The starting design is a 79-residue minibinder that lays its third strand and second helix against the target, an Immunity protein 52 domain-containing protein from Alphaproteobacteria.

Target sequence: MPLARKIVLHSPLSDEALLTGFVEQCLAEGVSLLAIVGPGANDLEERVDWIVVGDGSDPKRFLCTTSHPDEPLDDVLNLAKAWEADPGDNVEQVFL

Starting binder sequence: SMEENRRKIEFVHRELAKVLAGEDSTLKVEFDPEKGVLVIYVSVHGVEMIFRFPKSSDAERIVSSVRQVFEWYIKKHRQ

Predicted starting complex, target first:
Amino acid sequence: MPLARKIVLHSPLSDEALLTGFVEQCLAEGVSLLAIVGPGANDLEERVDWIVVGDGSDPKRFLCTTSHPDEPLDDVLNLAKAWEADPGDNVEQVFL
Amino acid sequence: SMEENRRKIEFVHRELAKVLAGEDSTLKVEFDPEKGVLVIYVSVHGVEMIFRFPKSSDAERIVSSVRQVFEWYIKKHRQ
């Protein structure tokens, strides 16, 4: 199943081993925002940043990340809804 | 390069500041060299947001995407 272009990723992860593959899928499918919500979101966002940047040599890798350790889910969903708004775009919630 | 990073920061800040002109807001744009990301700290009418982008991200795309979020919150504030 293809990913939506705007993702809210719930923290903490159930399976840490899935993160790298998920982030690479986001990059490959043109996901433009990964907003991380819940406990540990700051640390998880840092890990995502390292994966996205890689060795820093690929200028085509684009992914905006935000982290929201203590914010209500509805506020995070509203931010994601506003991000690069296009008709038909949805915000997808993901649990790993 | 450091000079390219500085020009990108200045461009992003300048363009986003135009959007926020006349609003109750704060805006700071900086580069985090340890993480290799450009970071935007903003408050718009009491709503605080932080956006992070890989340093290699296209500056015009950064501005376009973040501007849309700012405009949404400004519009919502007016009701």

On the binder's third strand, Arg52 pairs its backbone with target Thr65 and forms a salt bridge with target Glu45, while Phe51 and Phe53 rest against target Cys64 and Trp83. The second helix covers target Phe62, Trp83, Glu84 and nearby residues.

Every structure here is modelled, and each effect on binding is a judgment computed from a prediction model's rating of the interface, not a measurement. Each variant changes the best binder so far, called the parent, and is compared with it.

## Variant 1: Val39Ile

Val39, on the binder's second strand, has no steady contact with the target. Changing it to isoleucine is predicted to improve binding greatly, and this variant becomes the parent.

Ile39 makes no steady contact either. Elsewhere, binder Ser56 gains a hydrogen bond to the backbone of target Asp58, and binder Gln68 loses hold of target Glu84. The extra carbon may adjust the binder's own packing, but the contacts do not explain so large a gain.

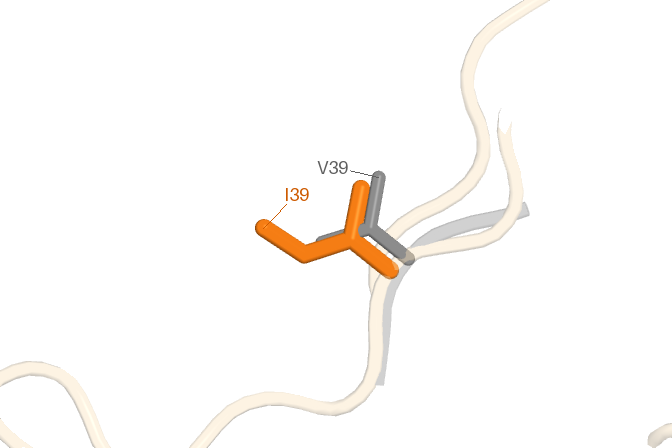
Val39Ile, with the old side chain gray and the new one orange; target residues, blue in other close-ups, are too distant to appear. In every panel, a dashed line is a polar contact in that particular model; the description keeps to bonds found in a majority of the models.

## Variant 2: Phe31Val + Lys55Val

Phe31, on the first strand, has no lasting target contact, and the loop residue Lys55 only grazes target Gly56. Together, valines at these positions are predicted to improve binding, so both are carried forward.

Neither valine settles against the target, and the bond from binder Ser56 to target Asp58 disappears. The benefit is probably indirect and cannot be assigned to either change alone.

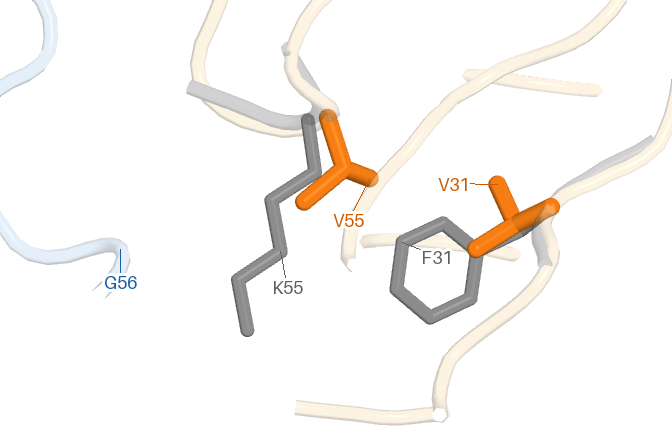
Phe31Val + Lys55Val, shown with target Gly56.

## Variant 3: Lys28Glu

This change reverses the charge of Lys28, a first-strand residue with no steady partner on the target. Predicted binding stays about the same, and the parent is kept. Glu28 also lacks a partner, which probably explains why its charge matters little.

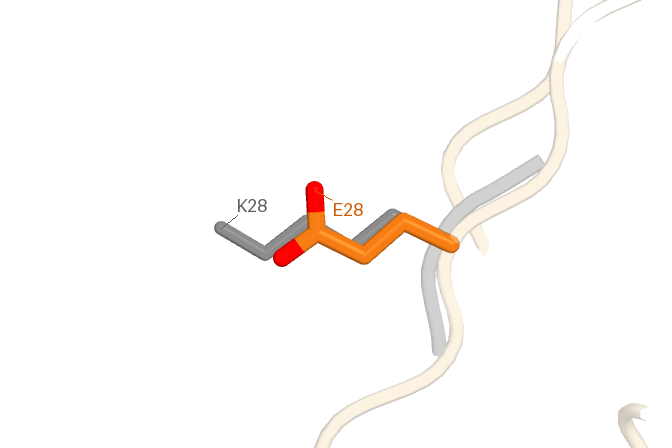
Lys28Glu, with no target residue near enough to draw.

## Variant 4: Arg61Tyr

Arg61, on the second helix, leans against target Phe62 and forms a salt bridge with target Glu84. Tyrosine here is predicted to impair binding severely, so the parent stands.

The binder adopts a different pose, with Tyr61 against target Ser14 and Phe95. Arginine offers a flexible stem for the aromatic ring and a positive tip for the acid, a combination that a rigid, neutral tyrosine probably cannot replace.

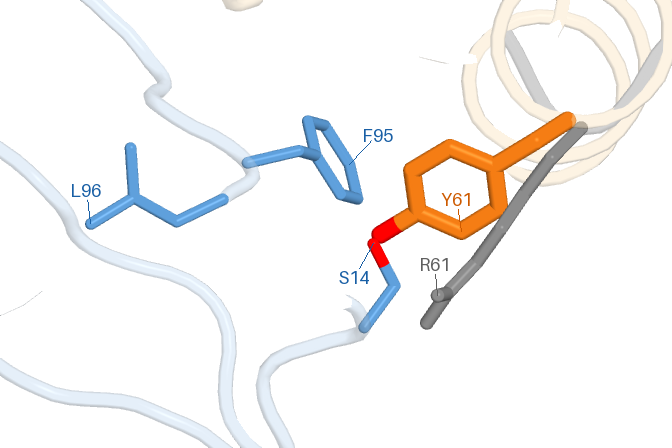
Arg61Tyr with target Ser14, Phe95 and Leu96, the parent overlaid on the new pose.

## Variant 5: Pro54Trp

Pro54, on the third strand, touches target Val52. A large impairment of binding is predicted when it becomes tryptophan, and the change is dropped.

Trp54 meets target Val53 and Gly56, and the pose shifts. Some contacts form elsewhere, but binder Phe51 leaves target Cys64 and Leu79, and binder Val37 leaves target Asp49. The indole may be too bulky to fit without displacing the binder.

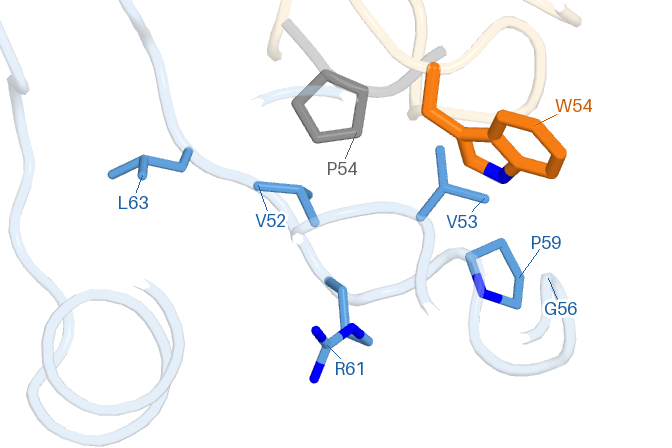
Pro54Trp among target Val52, Val53, Gly56, Pro59, Arg61 and Leu63.

## Variant 6: Gln68Ile

In this parent, Gln68 on the second helix lies against target Glu84 and hydrogen-bonds to the backbone of target Ala85. Isoleucine is predicted to impair binding sharply and is not retained.

Ile68 contacts target Trp83 and Glu84, but its side chain cannot form hydrogen bonds. Contacts also rearrange elsewhere, with binder Arg52 no longer resting on target Glu45. The exposed target backbone seems to favor an amide partner over a branched hydrocarbon.

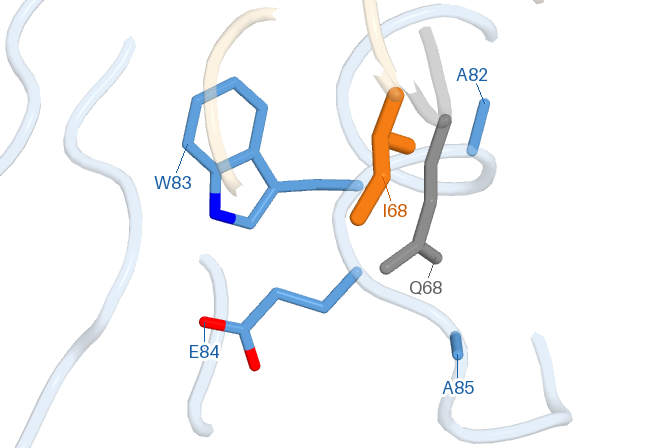
Gln68Ile beside target Ala82, Trp83, Glu84 and Ala85.

## Variant 7: Val37Ala

Val37, on the second strand, sits against target Asp49. Trimming it to alanine is predicted to improve binding, and the variant becomes the parent.

The pose shifts, bringing Ala37 against target Trp50 and Val53. Binder Lys35 and Arg52 also reach that tryptophan, and Arg52 gains contact with target Glu46. In exchange, Lys35 gives up its salt bridge to target Glu46, and binder Phe51 leaves target Thr66 and Leu79. A lone methyl group probably lets the sheet settle more snugly against this target helix.

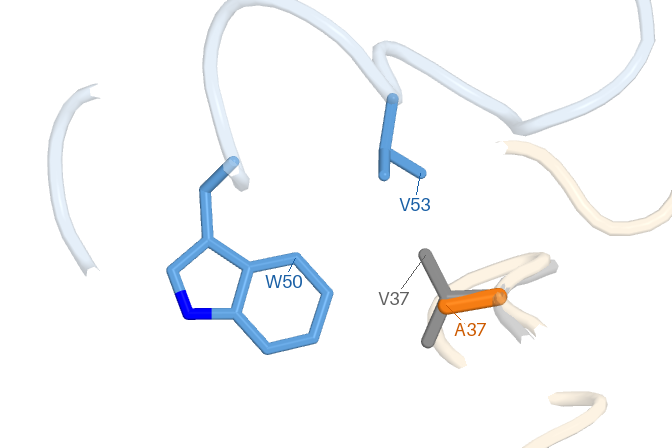
Val37Ala with target Trp50 and Val53, the previous parent overlaid on the new pose.

## Variant 8: Pro54Asn + Ser56Thr

Pro54 now nestles among target Val52, Val53, Gly56 and Arg61. Binder Ser56, in the following loop, hydrogen-bonds to the backbone of target Gly56 and Asp58 and touches target Ser57 and Pro59. The double change leaves predicted binding essentially level, and the parent stays.

Thr56 keeps a bond to target Gly56 and contact with Pro59, while Asn54 takes over bonding to target Asp58. That new polar contact may offset the lost packing.

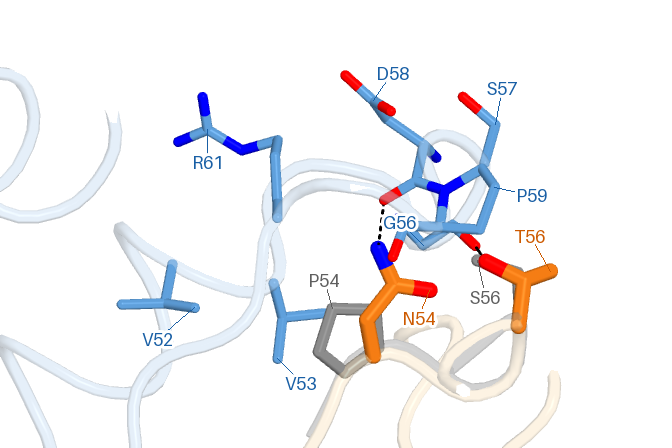
Pro54Asn + Ser56Thr near target Val52, Val53, Gly56 through Pro59, and Arg61.

## Variant 9: Ile62Leu

Binder Ile62, on the second helix, only brushes target Phe62. With leucine, no appreciable change in binding is predicted, so isoleucine remains. Leu62 engages the ring more fully, but binder Ser57 loses contact with it, and the effects may cancel.

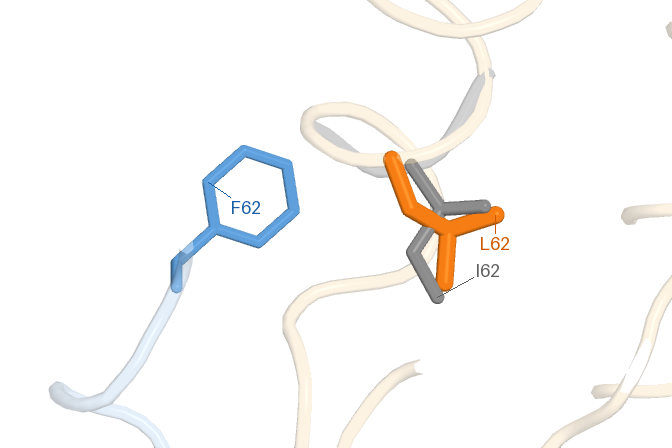
Ile62Leu next to target Phe62.

## Variant 10: Phe53Met

Phe53, on the third strand, rests against target Phe62. Methionine is predicted neither to improve nor to impair binding, and the parent is unchanged. Met53 makes only glancing contact with target Val53 and Phe62, suggesting that this pose depends little on an aromatic ring at binder position 53.

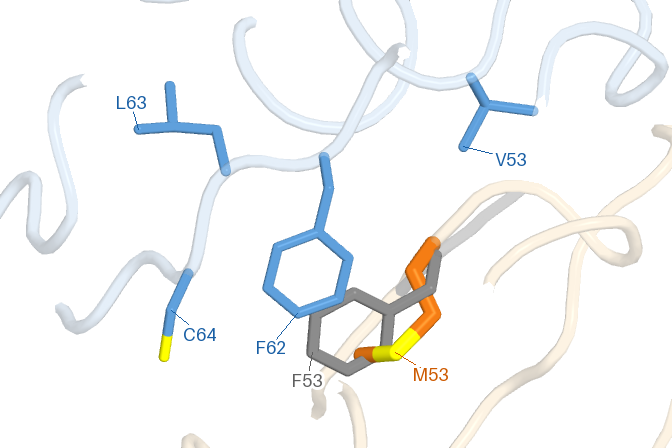
Phe53Met with target Val53, Phe62, Leu63 and Cys64.

## Variant 11: Gly36Lys

Gly36, on the second strand, lies just within reach of target Val53, Asp55 and Gly56. Adding a lysine side chain makes little difference to predicted binding, and glycine is kept.

Lys36 lies against target Asp55 without forming a salt bridge, while binder Ser57 loses target Phe62. There appears to be room for a long side chain, but little to gain from this one.

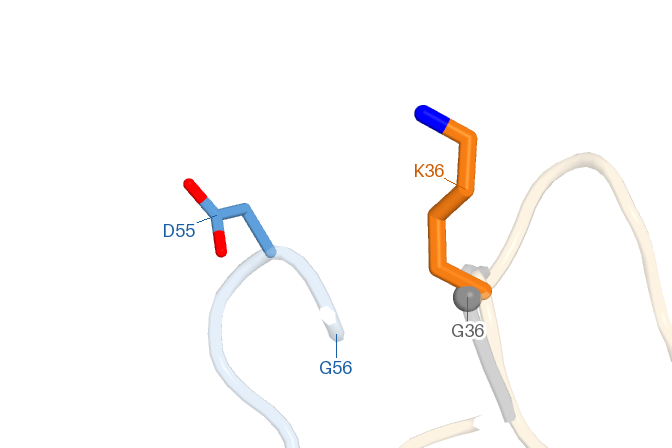
Gly36Lys beside target Asp55 and Gly56.

## Variant 12: Arg61Met + Trp72Leu

Both changes fall on the second helix, where Arg61 touches target Phe62 and Trp72 covers target Asn78 and Leu79. The pair is predicted to impair binding greatly and is discarded.

The binder docks differently, with Met61 at target Ser14 and Leu72 at target Leu73. Losing arginine may be enough, as Arg61Tyr suggests, but the loss of tryptophan's broad surface could also contribute.

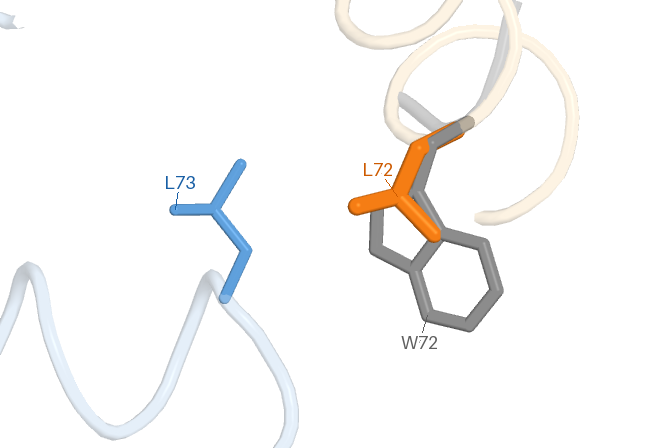
Trp72Leu with target Leu73, the parent overlaid on the new pose.

## Variant 13: Tyr73Arg

Tyr73, on the second helix, hydrogen-bonds to target His68 and Glu71. Predicted binding holds steady with arginine, so the parent remains.

Arg73 forms a salt bridge with target Glu71, while binder Trp72 gains contact with target His68 and binder Lys76 with target Asp75. One polar arrangement seems to substitute for another.

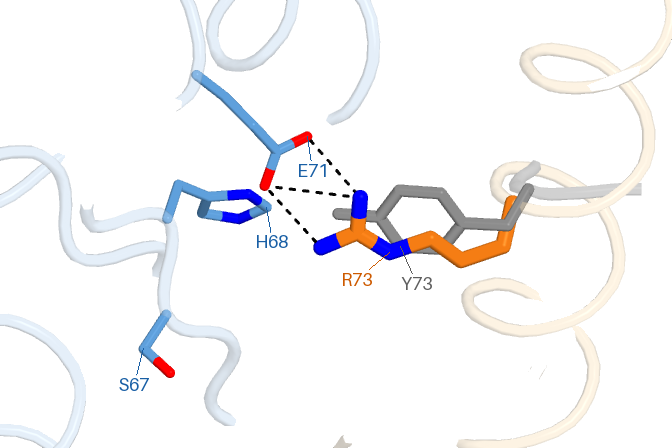
Tyr73Arg facing target Ser67, His68 and Glu71.

## Variant 14: Arg52Lys

Arg52, on the third strand, lies along target Trp50 and forms salt bridges with target Glu46 and Asp49. The lysine variant is predicted to bind about as well as the parent, which is retained.

Lys52 still touches target Asp49 and Trp50, but the salt bridges are gone. A long, positive side chain near the acids may matter more than the exact pairing.

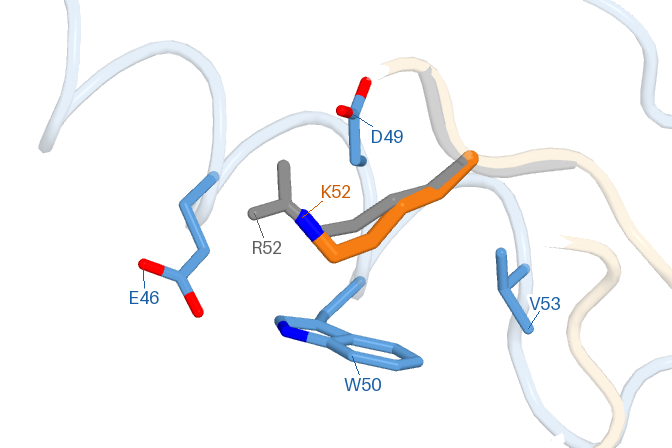
Arg52Lys with target Glu46, Asp49, Trp50 and Val53.

## Variant 15: Gly36Arg + Ser56His

Binder Gly36 skims the target loop around Asp55, while binder Ser56 hydrogen-bonds to that loop's backbone at Gly56 and Asp58. Changing them to arginine and histidine is predicted to impair binding, and neither is kept.

Arg36 touches target Gly56, which binder Pro54 no longer reaches. His56 retains contact with target Pro59 but none of the hydrogen bonds. Since lysine is tolerated at position 36, a poorly fitting histidine is a plausible cause, though neither change is tested alone.

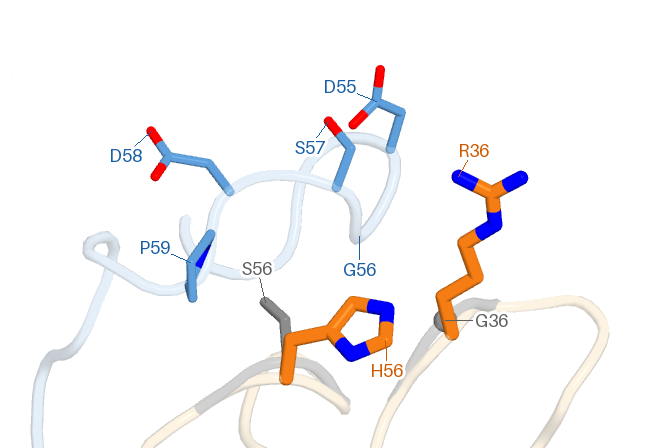
Gly36Arg + Ser56His along target Asp55 through Pro59.

## Variant 16: Pro54Leu

Leucine replaces Pro54 in its seat among target Val52, Val53, Gly56 and Arg61. The predicted effect on binding is negligible, and proline stays.

Leu54 keeps those neighbors except Val52. Binder Ser56 loses its bonds to target Gly56, and binder Ala37 loses target Val53, apparently at little cost. A medium side chain may fit where tryptophan does not, although tryptophan is tested in an earlier parent.

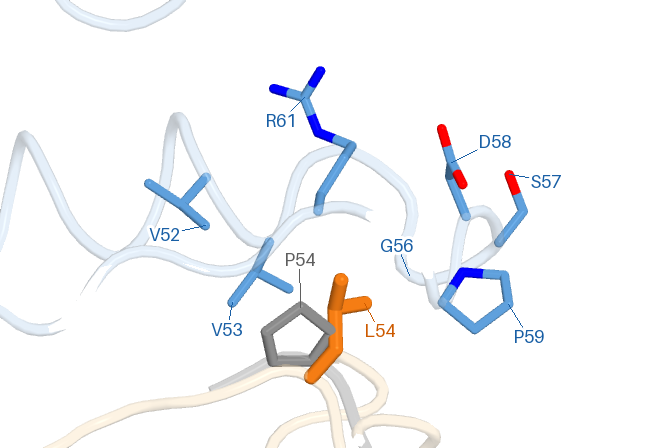
Pro54Leu among target Val52, Val53, Gly56 through Pro59, and Arg61.

## Variant 17: Gly36Leu + Gln68Tyr

Gly36 has only faint contact near target Asp55, whereas Gln68 lies against target Trp83 and Glu84 and bonds to the latter's backbone. This combination is predicted to impair binding severely, so the parent stands.

The binder cannot be placed reliably, leaving no new contacts to interpret. Loss of the glutamine amide would fit the Gln68Ile result, but Leu36 may share responsibility.

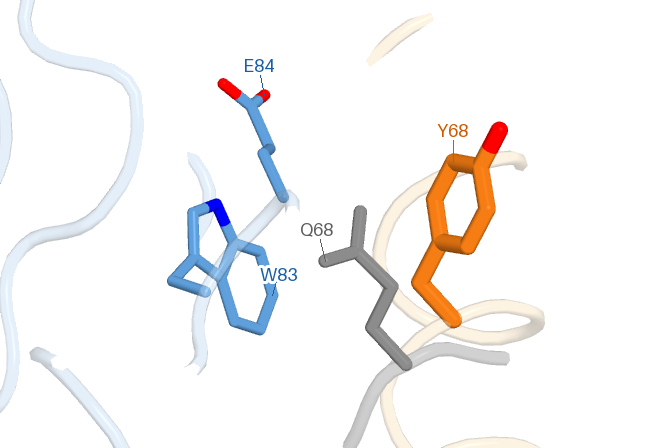
Gln68Tyr with target Trp83 and Glu84, the variant overlaid on the parent's pose.

## Variant 18: Ala37Ile

Ala37 tucks against target Trp50 and Val53. Enlarging it to isoleucine is predicted to impair binding, and alanine is retained.

The pose shifts and Ile37 meets target Asp49, as valine does in the starting design. Binder Phe51 returns to target Thr66 and Trp83, but binder Arg52 loses its packing against target Glu46, Asp49 and Trp50. Both branched side chains probably keep the sheet from its more favorable seat.

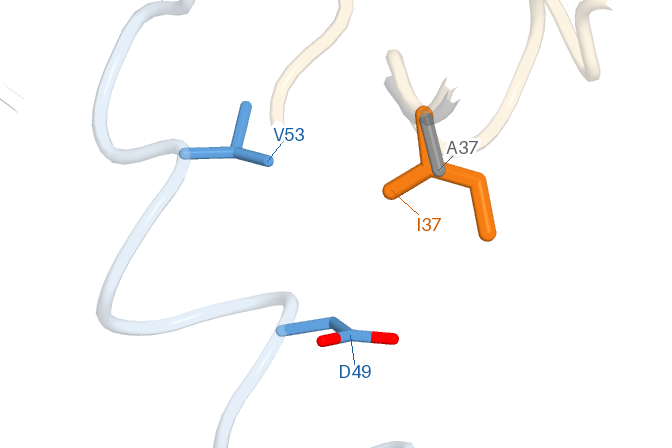
Ala37Ile with target Asp49 and Val53, the parent overlaid on the new pose.

## The final design and what the target favors

The best design is variant 7, carrying Phe31Val + Val37Ala + Val39Ile + Lys55Val. Its interface is modelled with confidence, and it is predicted to bind far better than the start.

Final binder sequence: SMEENRRKIEFVHRELAKVLAGEDSTLKVEVDPEKGALIIYVSVHGVEMIFRFPVSSDAERIVSSVRQVFEWYIKKHRQ

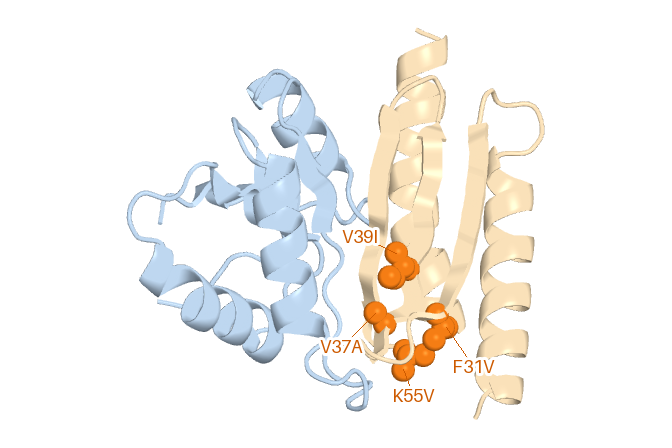
The final complex, with the target pale blue, the binder pale orange and side chains that differ from the start as orange spheres.

On the binder's sheet, the predictions favor a small residue at position 37 against target Trp50 and Val53, and a long, positive one at 52 near target Glu46 and Asp49. Beside the target loop around Gly56, they accept proline or a medium side chain at 54 and appear to prefer a small, hydroxyl-bearing one at 56. Away from direct contact, they favor Ile39 and the Val31 and Val55 pair.

On the binder's second helix, they favor Arg61 against target Phe62 and the Gln68 amide at the backbone of target Glu84. Binder Ser65 and Val69 cover target Trp83, Trp72 covers target Asn78 and Leu79, and Lys76 pairs with target Glu71 and Asp75, though none is varied alone. Position 73 accepts tyrosine or arginine as a partner for target Glu71.

The predictions argue against valine or isoleucine at binder position 37, tryptophan at 54, and trading the polar ends of Arg61 or Gln68 for hydrophobic or aromatic groups.